Tuning a minibinder against a cupin protein

The starting design was a 63-residue minibinder that rested two helices and its C-terminal tail against a cupin type-2 domain-containing protein from Betaproteobacteria. All structures and binding effects described here were predicted by computation, not measured.

Target sequence: MTAPSFAQFKTTQLAQGFDEVLERPWAPNTVVGTHSHPFAVSALVVQGEMWLTVADDTRHLQAGDRFTLDRDVPHAERYGAEGATFWVARRNAA

Starting binder sequence: GISEEEAQRIFLEIYNRMPSELQEKYRGVTKAKGYKEFLEKNYDEFMADFEKAKAEGKLRYLD

A model of the two together, with the target as the first chain:
Amino acid sequence: MTAPSFAQFKTTQLAQGFDEVLERPWAPNTVVGTHSHPFAVSALVVQGEMWLTVADDTRHLQAGDRFTLDRDVPHAERYGAEGATFWVARRNAA
Amino acid sequence: GISEEEAQRIFLEIYNRMPSELQEKYRGVTKAKGYKEFLEKNYDEFMADFEKAKAEGKLRYLD
């Protein structure tokens, strides 16, 4: 099976109960400091590369890689020299 | 005029705050990477859409 399109990703995530699916293109070398949010995310990196830091662990993520974050988990991000794009599904808490 | 790099930052800051339906309207810009030309030709409509979403409480924040 080939990589999904955005429409296919969105359809699948909404069917799994996520509330909204968004595209997140990031400019080269963007750094986002530690933050958290009151919604969970499930994401697929589709272009470029990024580094996701949760606690003391930093993961290097490239196109095809996925990540999830539970509600309120602190995390930080850095995006590569060519930027990166991920598609993200959000789940608001009930 | 602004540079292409400045245009990219302006566009993405606004685009990333849009709800999903509004992102669909502007998704082609991220593929074409013609940010300066897009803003020069479409800034008023782009900002009107953003301000409407803001007034309706529909902006999306950092994930």
């Amino acid at each position: 099976m080939t990589a999904p399109s955005f429409a296919q990703f969105k359809t699948t995530q909404l069917a799994q109960g996520f509330d909204e699916v968004l595209e997140r293109p990031w400019a080269p070398n963007t750094v986002v400091g530690t933050h958290s949010h009151p919604f969970a995310v499930s994401a697929l990196v589709v272009q470029g590369e990024m580094w996701l830091t949760v606690a003391d662990d930093t993961r290097h993520l490239q196109a095809g890689d996925r990540f999830t974050l539970d509600r309120d988990v602190p995390h930080a991000e850095r995006y590569g020299a060519e930027g990166a794009t991920f598609w993200v599904a959000r789940r608001n808490a009930a | 005029g602004i540079s292409e790099e400045e245009a990219q930052r302006i566009f993405l800051e606004i685009y990333n705050r849009m709800p999903s339906e509004l992102q669909e309207k502007y998704r082609g810009v991220t593929k074409a990477k013609g940010y300066k030309e897009f803003l020069e030709k479409n800034y008023d409509e782009f900002m009107a859409d953003f301000e409407k979403a803001k007034a309706e409480g529909k902006l999306r924040y950092l994930d």

In the binder's first helix, Leu12, Tyr15 and Asn16 lay along the target stretch from Glu23 to Ala27. In its second helix, Ser20 hydrogen-bonded to target Glu20, Gln23 rested on target Leu22, and Arg27 formed a salt bridge with target Glu23. In the tail, Arg60 paired with target Glu20, and the terminal Asp63 with target Arg24 and Arg90. This design was the current lead at the outset, and each round mutated whichever binder held that place.

Round 1 made Asp63→Val, and the design was predicted to bind far worse. Besides its salt bridges, the aspartate had touched target Val88 and made backbone hydrogen bonds to target His35 and His75. No reliable pose emerged with valine, so blaming the lost side-chain charge is an inference.

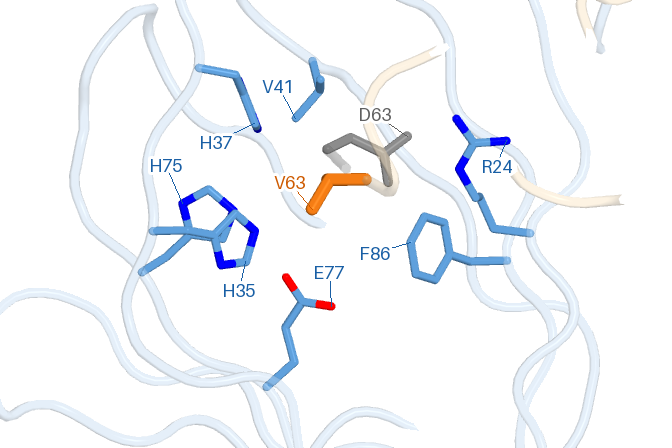
Asp63→Val near target Arg24, His35 and His75, with the old side chain in gray, the new one in orange and target residues in blue. These views use one predicted model apiece and draw its polar contacts as dashes; some don't hold up in repeat predictions, and the text doesn't count them.

Round 2 tried Asp63→His, which ranked lower. Histidine settled against target Trp26, Val32 and His35, and binder Tyr61 found new contacts with target Arg24, His37 and Pro38. These apparently did not make up for the lost salt bridges.

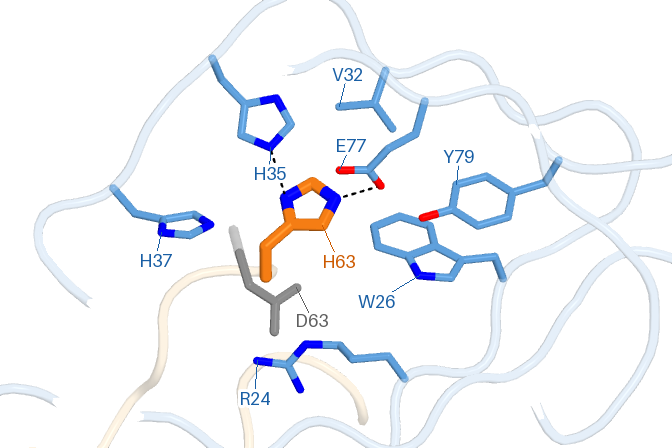
Asp63→His with target Arg24, Trp26, Val32 and His35.

Round 3 combined Arg27→Phe + Arg60→Lys, for a large predicted loss. The arginines had paired with target Glu23 and Glu20, respectively. Phenylalanine removed one charge and lysine shortened the reach of the other, but the complex could not be modelled with confidence, and the two effects could not be separated.

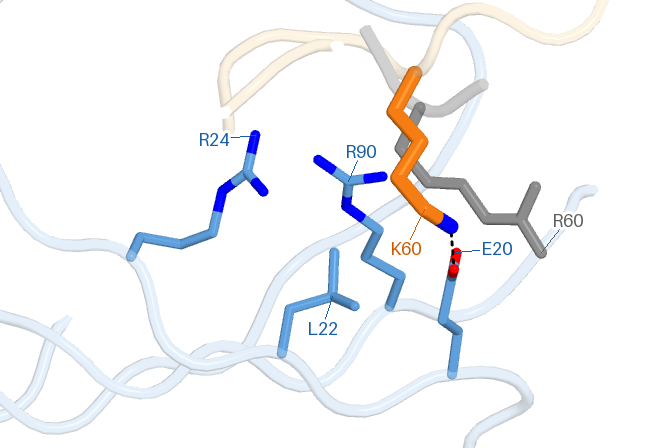
Arg60→Lys beside target Glu20, Leu22 and Arg90.

In round 4, Tyr15→Phe + Arg27→Pro ranked far lower. Phenylalanine lacks the hydroxyl with which binder Tyr15 had bonded to target Glu23, while proline cannot form a salt bridge and tends to disrupt helices. Either could have mattered, and there was no dependable pose to inspect.

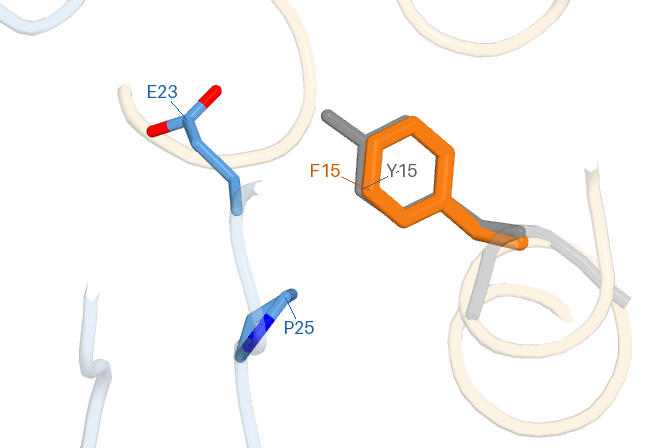
Tyr15→Phe beside target Glu23 and Pro25.

Round 5 tested Arg27→Tyr alone, and the predicted effect was strongly negative. Arginine had lain against target Phe6 while pairing with target Glu23. Tyrosine might suit an aromatic neighbour but offers the glutamate no countercharge, a plausible explanation, although the variant's placement was uncertain.

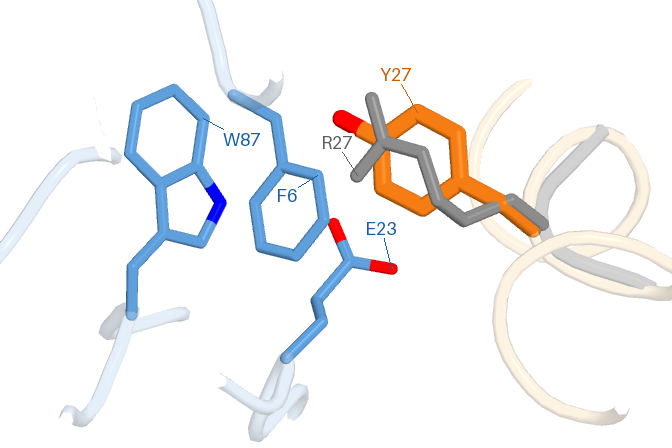
Arg27→Tyr laid onto the earlier design's pose, near target Phe6, Glu23 and Trp87.

Round 6 introduced Arg60→Leu, which was far inferior by the score. Leucine could not keep the tail's salt bridge to target Glu20. That may have been the cause, though no convincing bound arrangement was found.

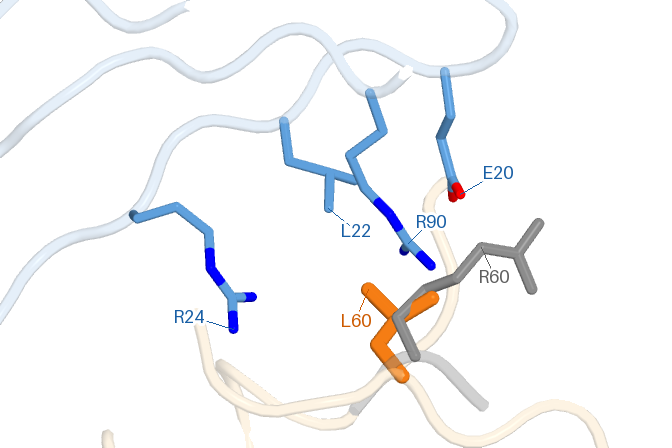
Arg60→Leu with target Glu20, Leu22 and Arg90.

Round 7 made Arg27→Met, and the design was predicted to bind much worse. Methionine resembles arginine's long, flexible stem without its charged tip. The pose was unresolved, but the result suggested that a greasy chain beside target Phe6 and Glu23 was not enough.

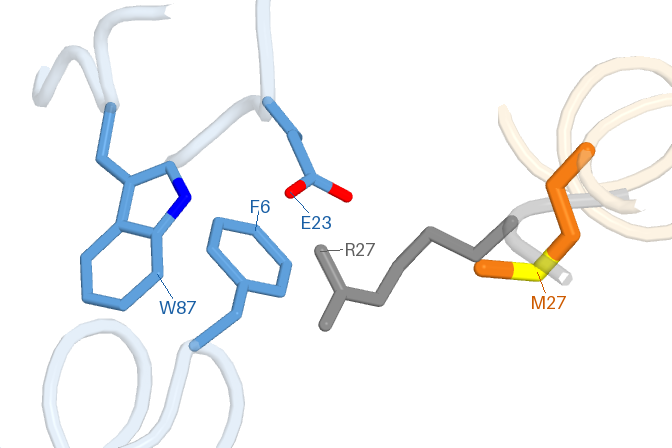
Arg27→Met near target Phe6, Glu23 and Trp87.

With Arg27→Leu, round 8 also brought a large predicted loss. Leucine made no lasting contact with the target, and binder Tyr15 and Ser20 lost their hydrogen bonds to target Glu23 and Glu20. Binder Glu5 now reached target Pro28, and binder Arg60 came near the like-charged target Arg90, so the disturbance seemed to spread across the interface.

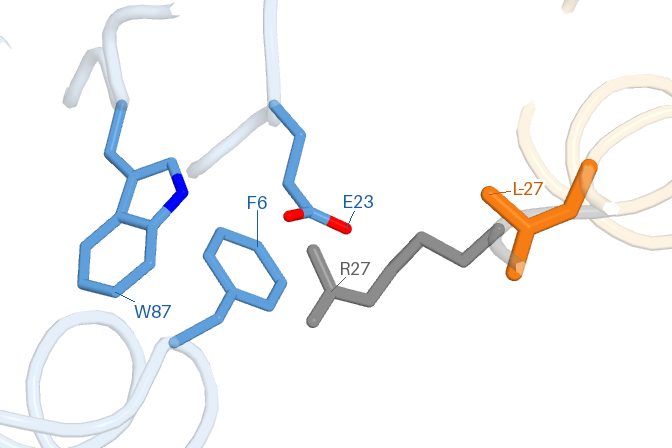
Arg27→Leu near target Phe6, Glu23 and Trp87.

Round 9 tried Tyr61→Gln, and the design was predicted to bind better. At this tail position, tyrosine had contributed only a backbone hydrogen bond to target Arg90. Glutamine hydrogen-bonded to the backbone of target Ser36 and leaned on target Phe39, although binder Asp63 lost its bond to target His75. A slimmer, flexible amide may have fitted beside this target loop more easily than a ring. The variant became the current lead.

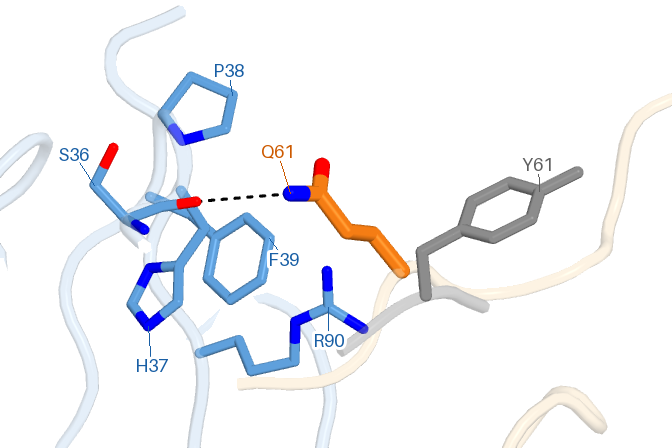
Tyr61→Gln with target Ser36, Phe39 and Arg90.

Round 10 added Arg60→Met, which ranked far below the new lead. Methionine kept the arginine's contact with target Leu22 and removed a positive charge near target Arg90, but gave up the salt bridge to target Glu20. Binder Tyr15 and Ser20 also lost contacts, and a new salt bridge from binder Lys31 to target Glu23 apparently could not compensate.

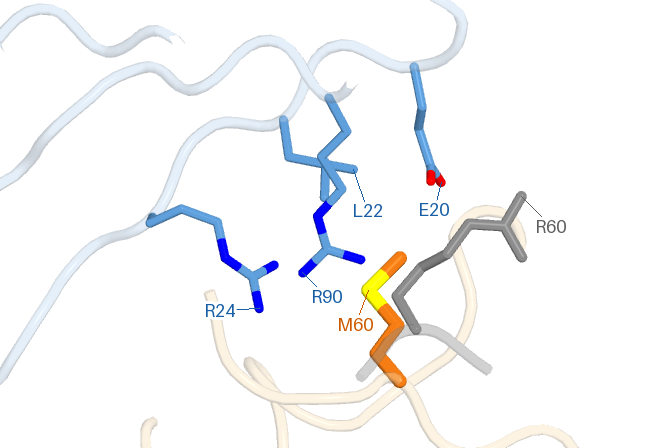
Arg60→Met beside target Glu20, Leu22 and Arg90.

Round 11 paired Glu21→Tyr + Asp63→Asn, with a strongly negative predicted effect. In the second helix, Tyr21 removed a like charge near target Glu20 but found no stable partner. Asn63 made a backbone hydrogen bond to target His37, without the aspartate's salt bridge to target Arg24 or its packing against target Phe86 and Val88. Earlier rounds made the tail mutation the likelier cause, though it was not isolated here.

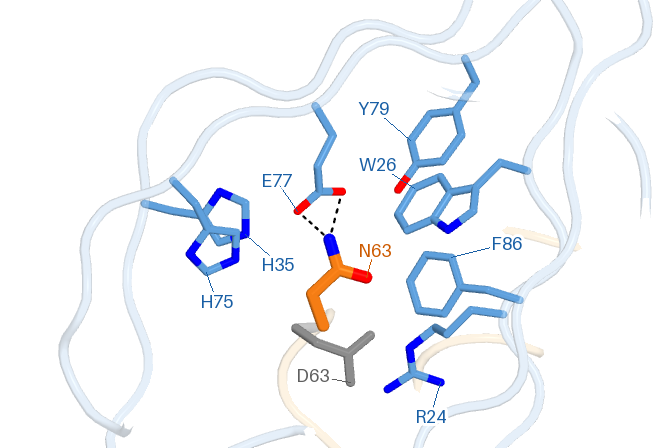
Asp63→Asn with target Arg24, His35 and Phe86.

In round 12, Arg27→Tyr + Asp63→Trp was far inferior by the score. Bulky neutral rings replaced the charged partners of target Glu23 and Arg24, and no trustworthy pose resulted. The tyrosine had already been costly alone, leaving the tryptophan's share unknown.

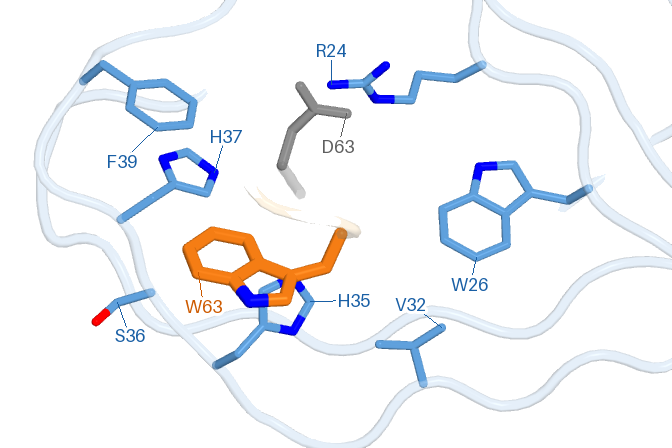
Asp63→Trp laid onto the earlier design's pose, near target Arg24, Trp26 and His35.

Round 13 made Arg27→Lys, and the design was predicted to bind far worse. Lysine kept the positive charge, yet the binder could not be placed reliably. Charge alone therefore seemed insufficient: arginine's longer reach and flat, hydrogen-bonding guanidinium group may be needed to engage target Glu23 and Phe6 together.

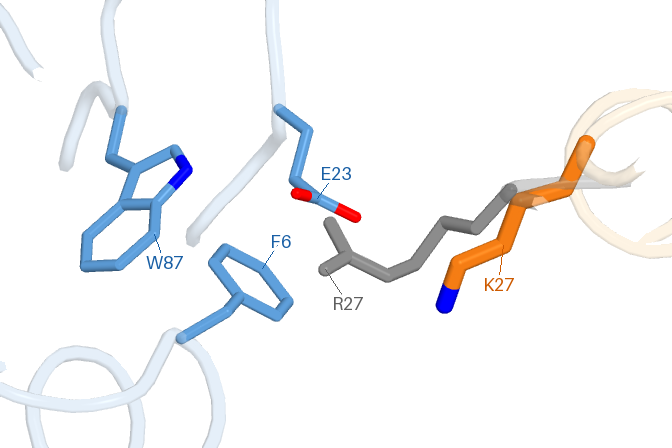
Arg27→Lys near target Phe6, Glu23 and Trp87.

Round 14 tested Asp63→Glu, which ranked far lower. Glutamate retained the salt bridge to target Arg24 and added contacts with target Phe39, Val41, His37 and His75, while leaving target Phe86. These local contacts did not explain the result. Farther away, binder Ser20 lost a hydrogen bond to target Glu20 and binder Gln23 came off target Leu22, so the longer side chain may have shifted the binder's seating.

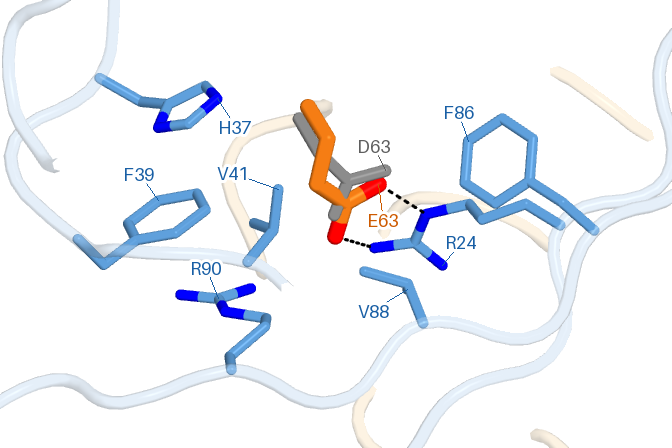
Asp63→Glu among target Arg24, Phe39, Val41 and Val88.

Round 15 combined Glu21→Asp + Asp63→Ala, for a large predicted loss. Asp21 had no persistent target contact. Ala63 merely rested on target His35, with no salt bridge to target Arg24, and binder Gln8 lost its contact with target Ala27. This fitted a need for aspartate at the terminus, although both mutations could have contributed.

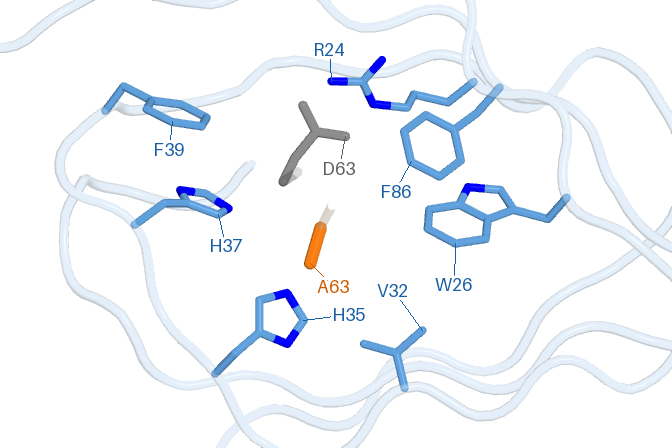
Asp63→Ala with target Arg24, His35 and Phe86.

In round 16, Leu12→Ala had a strongly negative predicted effect. Leucine had covered target Pro25, Trp26 and Ala27, whereas alanine reached only Pro25, and binder Ser20 let go of target Glu20. Despite some new contacts elsewhere, a methyl group was probably too small for this nonpolar patch.

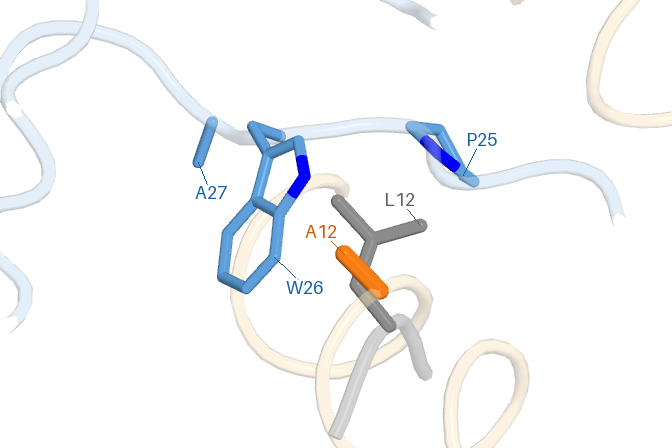
Leu12→Ala against target Pro25, Trp26 and Ala27.

Round 17 paired Arg9→Ile + Pro19→Tyr, and the design ranked higher. In the first helix, Arg9 had only grazed target Ala27, Pro28 and Thr30, and isoleucine made no consistent contact. In the loop between the helices, Tyr19 brushed target Glu20 and Leu22 as lightly as proline had. Neighbouring binder Ser20, however, traded a hydrogen bond to target Glu20 for bonds to target Lys10 and the backbone of target Val21, and binder Glu21 no longer sat close to the like-charged target Glu20. The benefit may thus have been indirect, and neither mutation could be credited alone. Both were carried into the current lead.

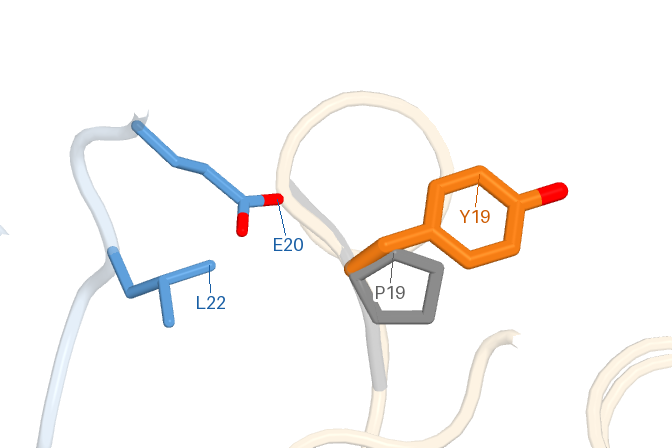
Pro19→Tyr near target Glu20 and Leu22.

Round 18 made Asn16→Gly, which was far inferior by the score. Asparagine had hydrogen-bonded to the backbone of target Pro25 and, through its own backbone, to target Arg24. Glycine hardly reached Arg24, and its flexibility may also have loosened the first helix.

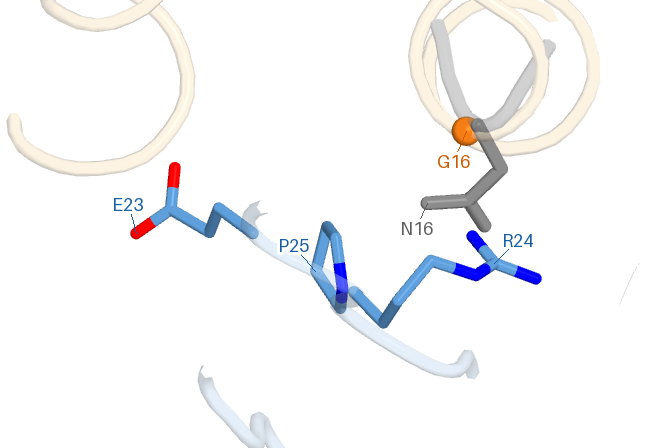
Asn16→Gly beside target Glu23, Arg24 and Pro25.

Round 19 tried Asn16→Leu, and the design was predicted to bind much worse. Leucine is similar in size and suits helices, but lacks an amide to bond with the backbone of target Pro25. Although no firm pose was obtained, this and the glycine result pointed to the lost hydrogen bonding as a shared cause.

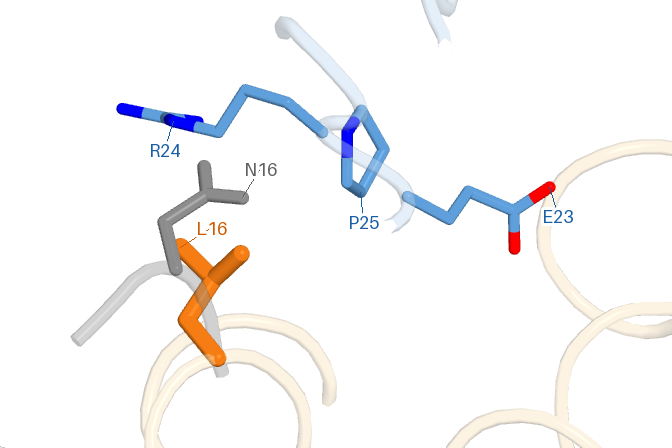
Asn16→Leu beside target Glu23, Arg24 and Pro25.

The best design overall was the lead from round 17, carrying Arg9→Ile + Pro19→Tyr + Tyr61→Gln. It was predicted to bind far better than the starting design, with a confidently modelled interface.

Final binder sequence: GISEEEAQIIFLEIYNRMYSELQEKYRGVTKAKGYKEFLEKNYDEFMADFEKAKAEGKLRQLD

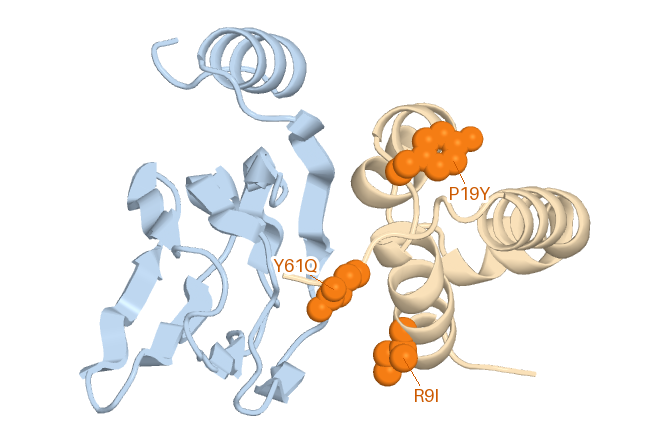
The final complex, with the target in pale blue, the binder in pale orange and the side chains that differ from the start as orange spheres.

For this target, the predictions favor a binder that matches the charges along the strand bearing Glu20, Glu23 and Arg24, using binder Arg60, Arg27 and Asp63, respectively. Geometry seemed to matter as well as charge, since even lysine at 27 and glutamate at 63 brought large predicted losses. In the binder's first helix, they favor a substantial nonpolar side chain such as leucine at 12, over target Pro25 to Ala27, and asparagine at 16 to bond with the target backbone. Binder Tyr15, Ser20 and Gln23 supplied further hydrogen bonds, though none was tested alone.

The predicted gains came from around this core: glutamine at binder position 61, next to target Phe39, and isoleucine at 9 together with tyrosine at 19. The predictions argue against neutralizing or resizing the salt-bridging residues, trimming binder Leu12, or removing the amide of binder Asn16, even when new contacts appear elsewhere.